# Designing a minibinder for the protease Prp

The target is the ribosomal processing cysteine protease Prp from a Clostridiales bacterium.

Target sequence: MIRIVIWKDTKGNILGFSSEGHAGYEEEGKDIICASISTLFTTAVNALEEQLSWKDFYMVTGNESNFCEVWTPEGITDKERETANVILKTIIRGILDVEESVREEYGSDYLQVTTKTK

Starting binder sequence: SPVLLIILGAVENALLTLVENGIDKETVRELMDRVFDKLLKRNEDDPDMRRAIKDQQDEFEERIAQI

Backbone model:
Amino acid sequence: MIRIVIWKDTKGNILGFSSEGHAGYEEEGKDIICASISTLFTTAVNALEEQLSWKDFYMVTGNESNFCEVWTPEGITDKERETANVILKTIIRGILDVEESVREEYGSDYLQVTTKTK
Amino acid sequence: SPVLLIILGAVENALLTLVENGIDKETVRELMDRVFDKLLKRNEDDPDMRRAIKDQQDEFEERIAQI
């Protein structure tokens, strides 16, 4: 199971998201799920770094949990927040479309997305 | 399966949208190339699926070139 948590504030700004787990190493054809989520996460990090020059705003572990997380730093300007929202909302749209497709074909045991508000 | 292609399309659309918003084309191309290469290798014994993946890769390259 890959579990994704998306964090929003009450204004609808995206504060960040995390991903943890595996779709399954023993099931061929499930590699697209892991590859898709990994690619979307990496693109979000690269885009934020390229556009905003942020540092220390993501974490990737190389352990069995496969945990990764990207977040918006504290104290960013309104313009930086607007740019981050465009990037993160675009990536989240892709994540949600992948989740829908995975649920329809393979069921809910491989990828789940939860949205939480702070 | 058609689901593989739908999932691949969801990733492509998100990444191409970011390129339209100023994200570097080469960064996106390199990430998508890794996905395409993995899928082609996984389907090396399925000629119809390989053709579909290659067609989608060609369409991706055309779309990103137009941006």
């Amino acid at each position: 199971m890959i579990r994704i948590v998306i964090w929003k504030d009450t204004k609808g700004n995206i504060l960040g998201f995390s991903s943890e787990g595996h779709a399954g190493y023993e099931e061929e054809g499930k590699d697209i799920i892991c590859a898709s989520i990994s690619t979307l996460f990496t693109t979000a990090v690269n885009a934020l770094e390229e556009q905003l020059s942020w540092k220390d705003f993501y974490m990737v572990t190389g352990n069995e949990s496969n945990f990764c997380e990207v977040w918006t730093p504290e104290g960013i300007t309104d313009k930086e927040r607007e740019t981050a929202n465009v990037i993160l909302k675009t990536i989240i749209r892709g994540i949600l479309d992948v989740e829908e497709s995975v649920r329809e074909e393979y069921g809910s045991d491989y990828l789940q997305v939860t949205t939480k508000t702070k | 399966s058609p689901v593989l292609l739908i999932i691949l399309g969801a990733v492509e659309n998100a990444l191409l949208t970011l390129v339209e918003n100023g994200i570097d084309k080469e960064t996106v191309r390199e990430l998508m190339d890794r996905v395409f290469d993995k899928l082609l290798k996984r389907n090396e014994d399925d000629p119809d699926m390989r053709r579909a993946i290659k067609d989608q890769q060609d369409e991706f390259e055309e779309r990103i070139a137009q941006i």

Nothing here is measured: every structure and every effect on binding is a computed prediction.

Variant 1. The starting design is the first reference, and the replacement L4V shortens a leucine in its first helix that has no stable contact with the target. The change is predicted to improve binding. V4 rests against target I32, a new hydrophobic contact that probably explains the gain, and this variant becomes the reference.

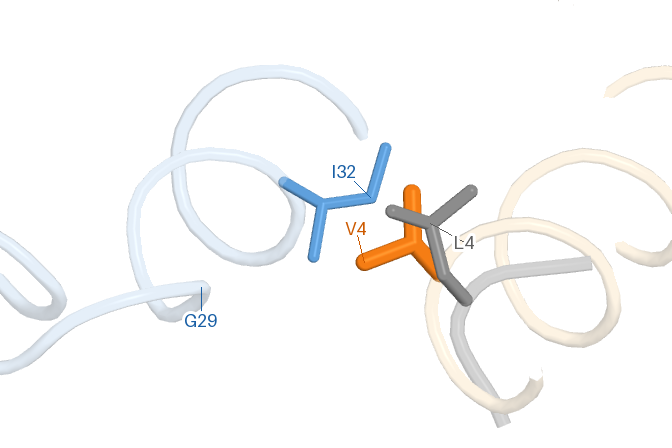
L4V near target G29 and I32, with the old side chain in gray, the new one in orange and target residues in blue. Here and below, any dashes link polar atoms that lie close in one sampled model; the text follows the consensus of the predictions, so the two can differ.

Variant 2. V11I enlarges a first-helix valine that lies against target S36, T39 and L40. It is predicted to impair binding, so V11 stays. Isoleucine keeps only the S36 contact, and binder V4 loses target I32, suggesting that the extra carbon nudges the helix out of place.

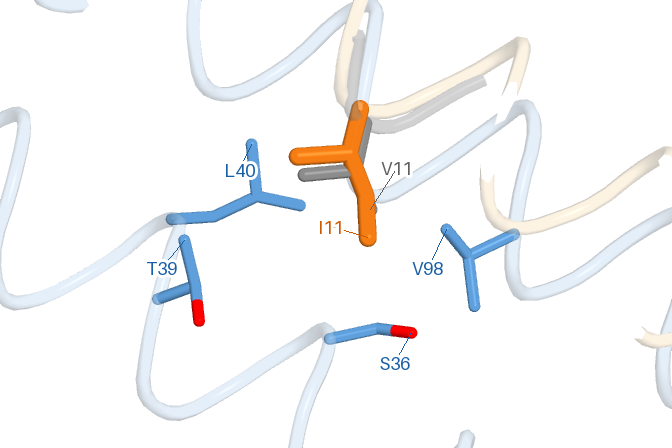
V11I with target S36, T39, L40 and V98.

Variant 3. D24S and K38F come together. In the binder's loop, D24 makes a backbone hydrogen bond to target E50 despite their like charges, while K38 in the second helix grazes target A35. The pair is predicted to improve binding, and both enter the reference. S24 keeps the backbone bond and adds another hydrogen bond to E50, binder T27 gains one too, and F38 meets target D31 and A35. Relief of charge repulsion is a plausible cause, though either replacement could contribute.

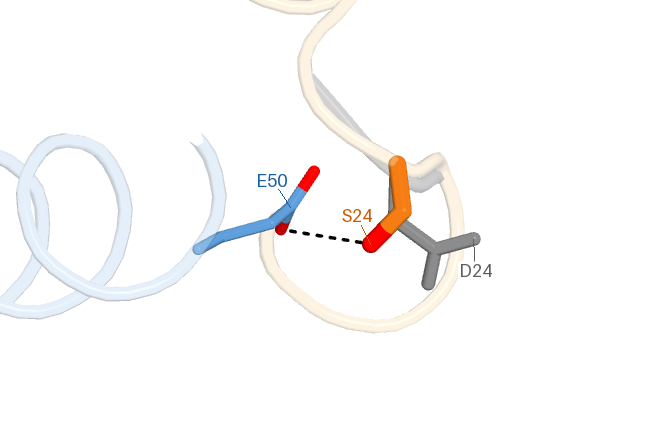
D24S beside target E50.

Variant 4. A14H replaces a first-helix alanine in light contact with target L40, T90 and G94. Predicted binding is severely impaired, and the variant is dropped. The binder can no longer be placed reliably, perhaps because a histidine ring cannot fit so close to the target's helices.

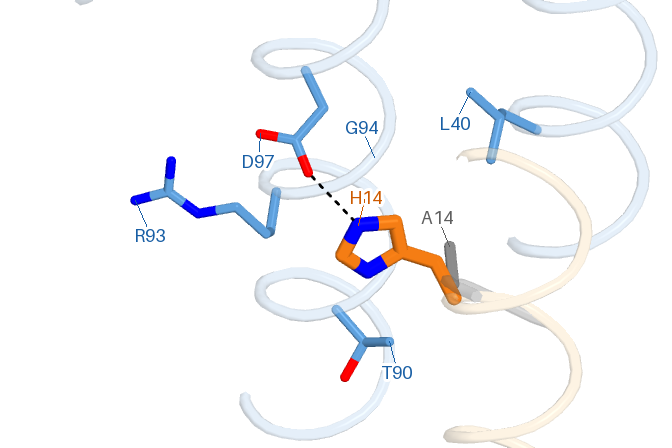
A14H with target L40, T90, R93, G94 and D97.

Variant 5. L18Q and I23L alter a first-helix leucine touching target I87, T90 and I91, and a loop isoleucine touching target A47, Q51 and I87. Together they are predicted to impair binding greatly, and neither is kept. Q18 retains its neighbors, adds target T43 and hydrogen-bonds to the I87 backbone. L23 trades Q51 and I87 for target E50, and binder G22 loses its backbone bond to Q51. The cost may come from burying a polar amide, disturbing the loop, or both.

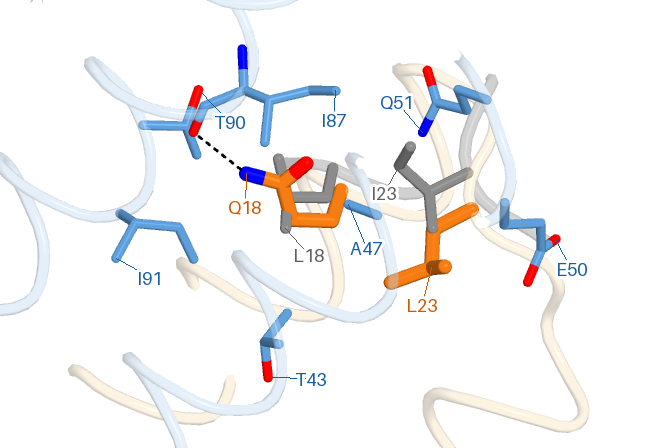
L18Q and I23L with target T43, A47, E50, Q51, I87, T90 and I91.

Variant 6. L31Y puts tyrosine on the second helix, where leucine meets target T42 and T43. Predicted binding is about the same, so the reference stands. Y31 keeps T42 and exchanges T43 for a contact and hydrogen bond with target N46, apparently an even trade.

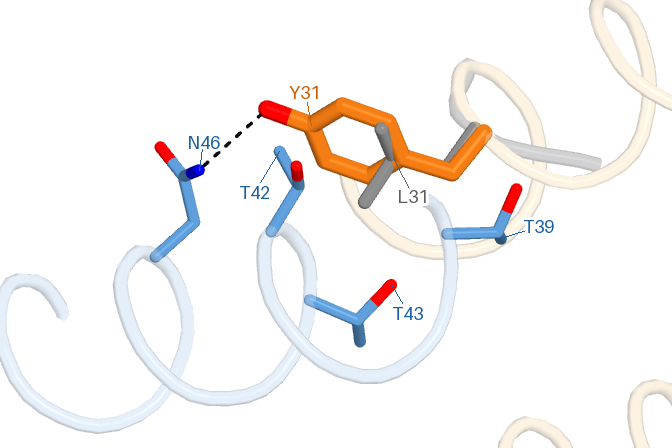
L31Y with target T39, T42, T43 and N46.

Variant 7. R42L removes a second-helix arginine that forms a salt bridge with target D31. This is predicted to impair binding and is set aside. Leucine still touches D31, but the bridge is gone, and a greasy side chain is probably a poor neighbor for a carboxylate.

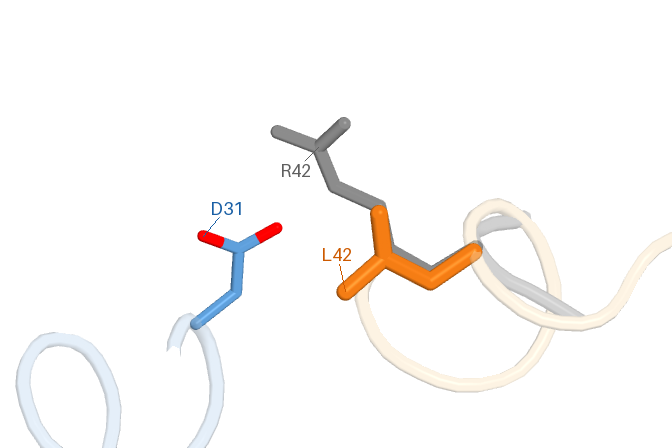
R42L beside target D31.

Variant 8. L18K and L39H replace two leucines, the first against target I87, T90 and I91, the other on the second helix against target I32. The combination is predicted to impair binding severely, and both leucines stay. No reliable bound arrangement emerges. Charged or polar groups likely suit these hydrophobic patches poorly, but the two effects cannot be separated.

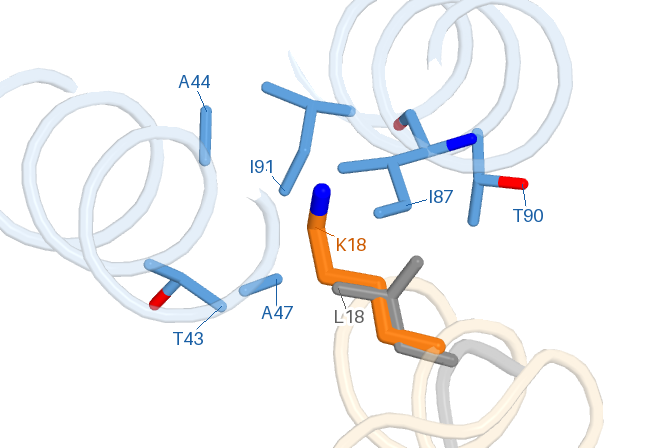
L18K laid onto the reference's pose, with target T43, A44, A47, I87, T90 and I91.

Variant 9. F38D swaps the ring resting on target D31 and A35 for a short acidic side chain. There is little change in predicted binding, and F38 remains. D38 makes no lasting contact, so the ring seems dispensable, which hints that D24S mattered more in variant 3.

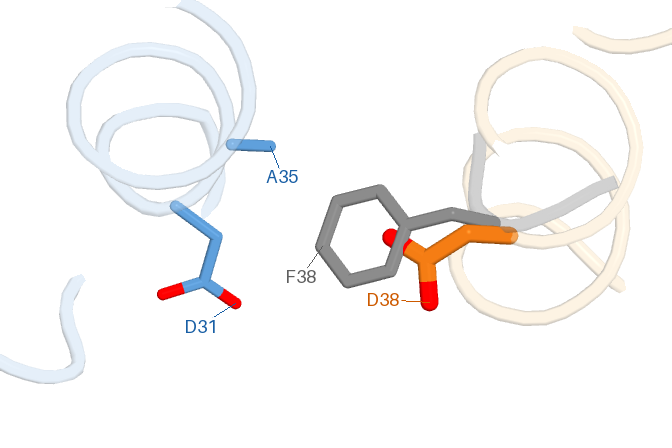
F38D with target D31 and A35.

Variant 10. L15P introduces proline into the first helix, where leucine touches target T43. It is predicted to impair binding sharply and is discarded. P15 still meets T43, but contacts shift around it: binder I7, V11 and I23 lose target V98, L40 and I87 respectively, while V11 gains target T39 and binder A14 gains target T90 and I91. Proline cannot donate a backbone hydrogen bond and probably distorts the helix.

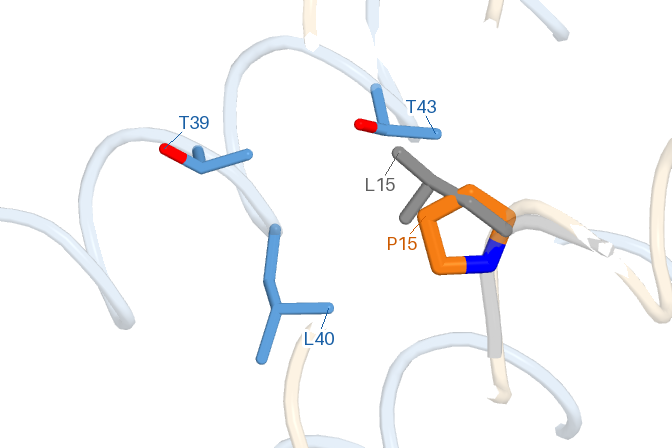
L15P with target T39, L40 and T43.

Variant 11. T27F replaces the second-helix threonine that hydrogen-bonds to target E50. The prediction is for greatly impaired binding, so T27 stays. F27 lies against target T43 and N46, while binder S24 loses its side-chain bond to E50 and binder I23 loses target I87. The bulky ring may pry the neighboring loop out of position.

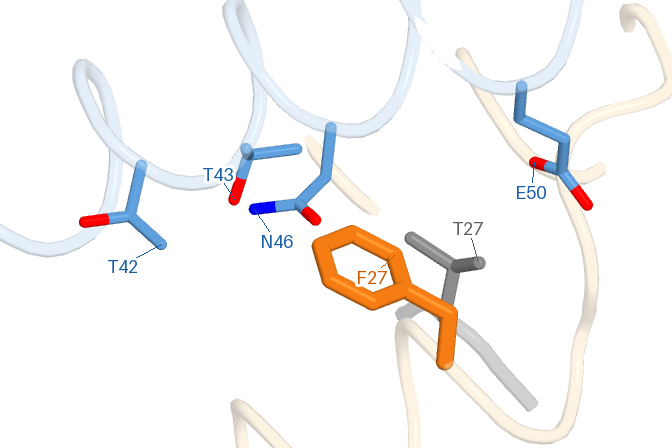
T27F with target T42, T43, N46 and E50.

Variant 12. L15D puts an acid in place of the leucine on target T43. Predicted binding holds roughly steady, and the reference is unchanged. D15 only brushes T43, while binder V11 and T27 pick up target T39 and N46 respectively. This tolerance suggests that proline's cost came from the backbone rather than from losing leucine.

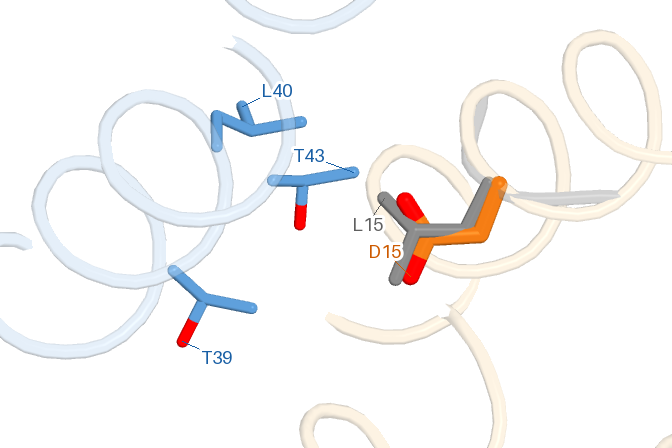
L15D with target T39, L40 and T43.

Variant 13. I23F enlarges the loop residue nestled among target A47, Q51 and I87. It is predicted to impair binding heavily and is not kept. F23 holds A47 but leaves Q51 and I87 for target N46 and E50, and binder S24 loses its side-chain bond to E50. Leucine also left Q51 and I87 in variant 5, so this site appears to prefer isoleucine's shape.

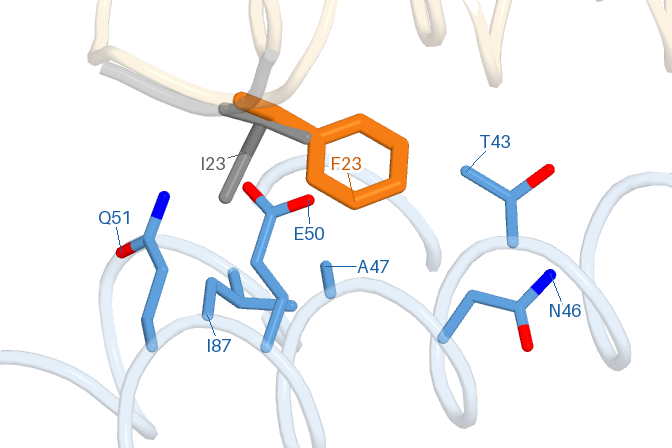
I23F with target T43, N46, A47, E50, Q51 and I87.

Variant 14. R42Q exchanges the arginine bridging to target D31 for a neutral amide. The predicted effect is negligible, and R42 remains. Q42 hardly reaches D31, so the salt bridge seems optional, and leucine's penalty more likely reflects its nonpolar character.

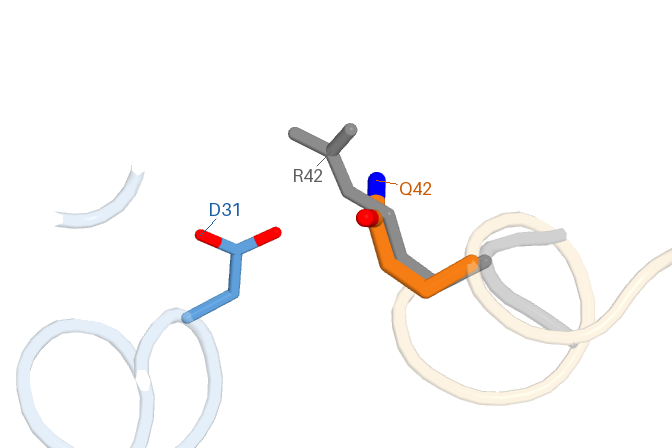
R42Q beside target D31.

Variant 15. L31Q makes the side chain against target T42 and T43 polar. This is predicted to improve binding, and the variant becomes the reference. Q31 touches the same two threonines, so the contacts do not explain the gain. An amide may simply suit this hydroxyl-bearing surface.

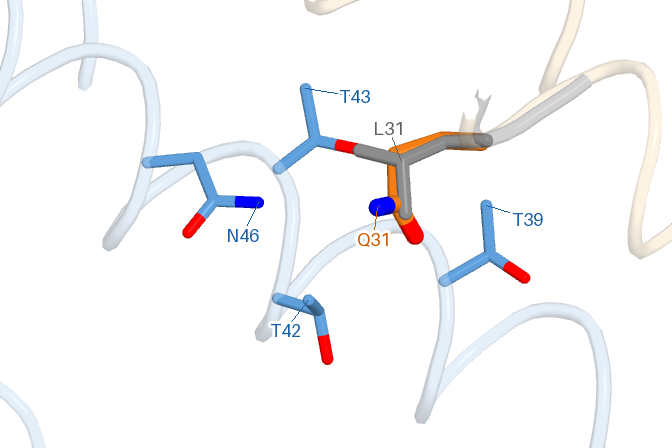
L31Q with target T39, T42, T43 and N46.

Variant 16. V28L lengthens a second-helix valine with no consistent target contact. Predicted binding is impaired, so V28 stays. L28 just skims target T43, while binder Q31 loses target T42, possibly because the added bulk shifts the helix.

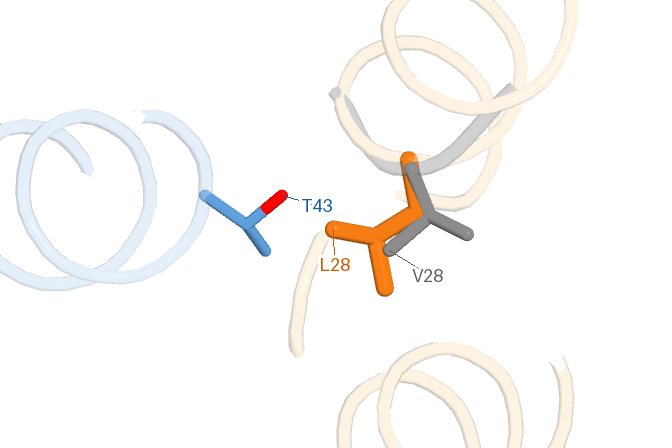
V28L beside target T43.

Variant 17. T27L replaces a threonine that now touches target N46 as well as bonding to target E50. Binding is predicted to stay much the same, and T27 is retained. L27 touches both residues without the hydrogen bond, and binder Q31 loses target T42. That bond seems replaceable, pointing to bulk or shape as phenylalanine's problem.

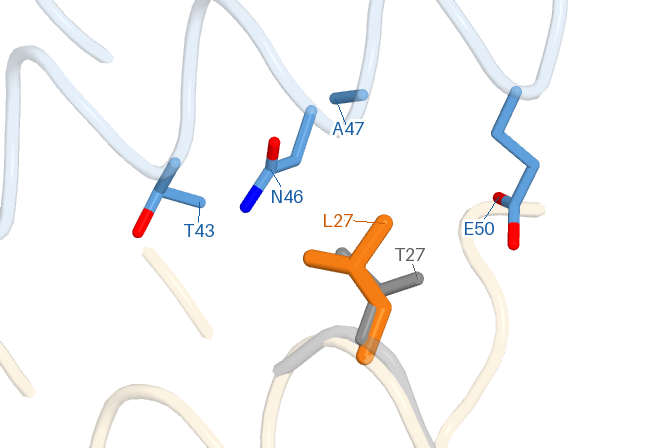
T27L with target T43, N46, A47 and E50.

The best design overall is variant 15, which carries L4V, D24S, L31Q and K38F. It has a confidently modelled interface and is predicted to bind far better than the starting design.

Final binder sequence: SPVVLIILGAVENALLTLVENGISKETVREQMDRVFDFLLKRNEDDPDMRRAIKDQQDEFEERIAQI

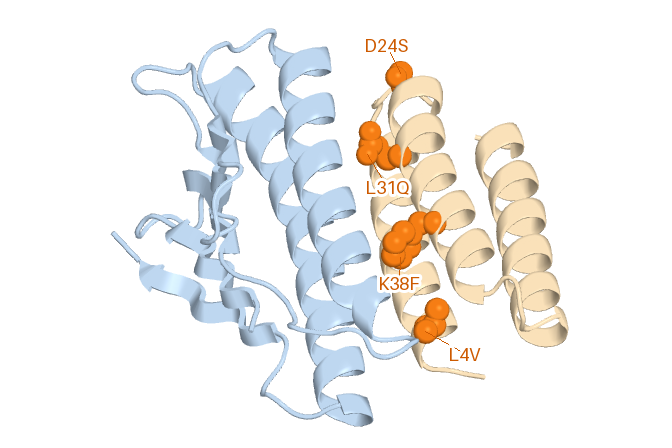
The final complex, with the target in pale blue, the binder in pale orange and side chains that differ from the start as orange spheres.

Against this target, the predictions favor closely fitted hydrophobic side chains along the binder's first helix and loop. Binder V4 and I7 cover target I32, V11 fits against target S36 and L40, L18 lies on target I87, T90 and I91, and I23 sits among target A47, Q51 and I87. A small residue appears to suit binder position 14. On the second helix, V35 and L39 meet target T39 and I32, though neither is tested alone.

Polar partners are favored along the target's polar surface: serine at binder position 24, in place of an acid, beside target E50, and glutamine at 31 against target T42 and T43. Binder position 42, facing target D31, accepts arginine or glutamine, position 27 accepts threonine or leucine, and positions 15 and 38 tolerate even aspartate.

The predictions disfavor extra bulk at binder positions 11, 14 and 28, phenylalanine at 23 or 27, proline at 15 and leucine at 42. Polar replacements at 18 and 39 also look risky, although that evidence comes only from paired changes.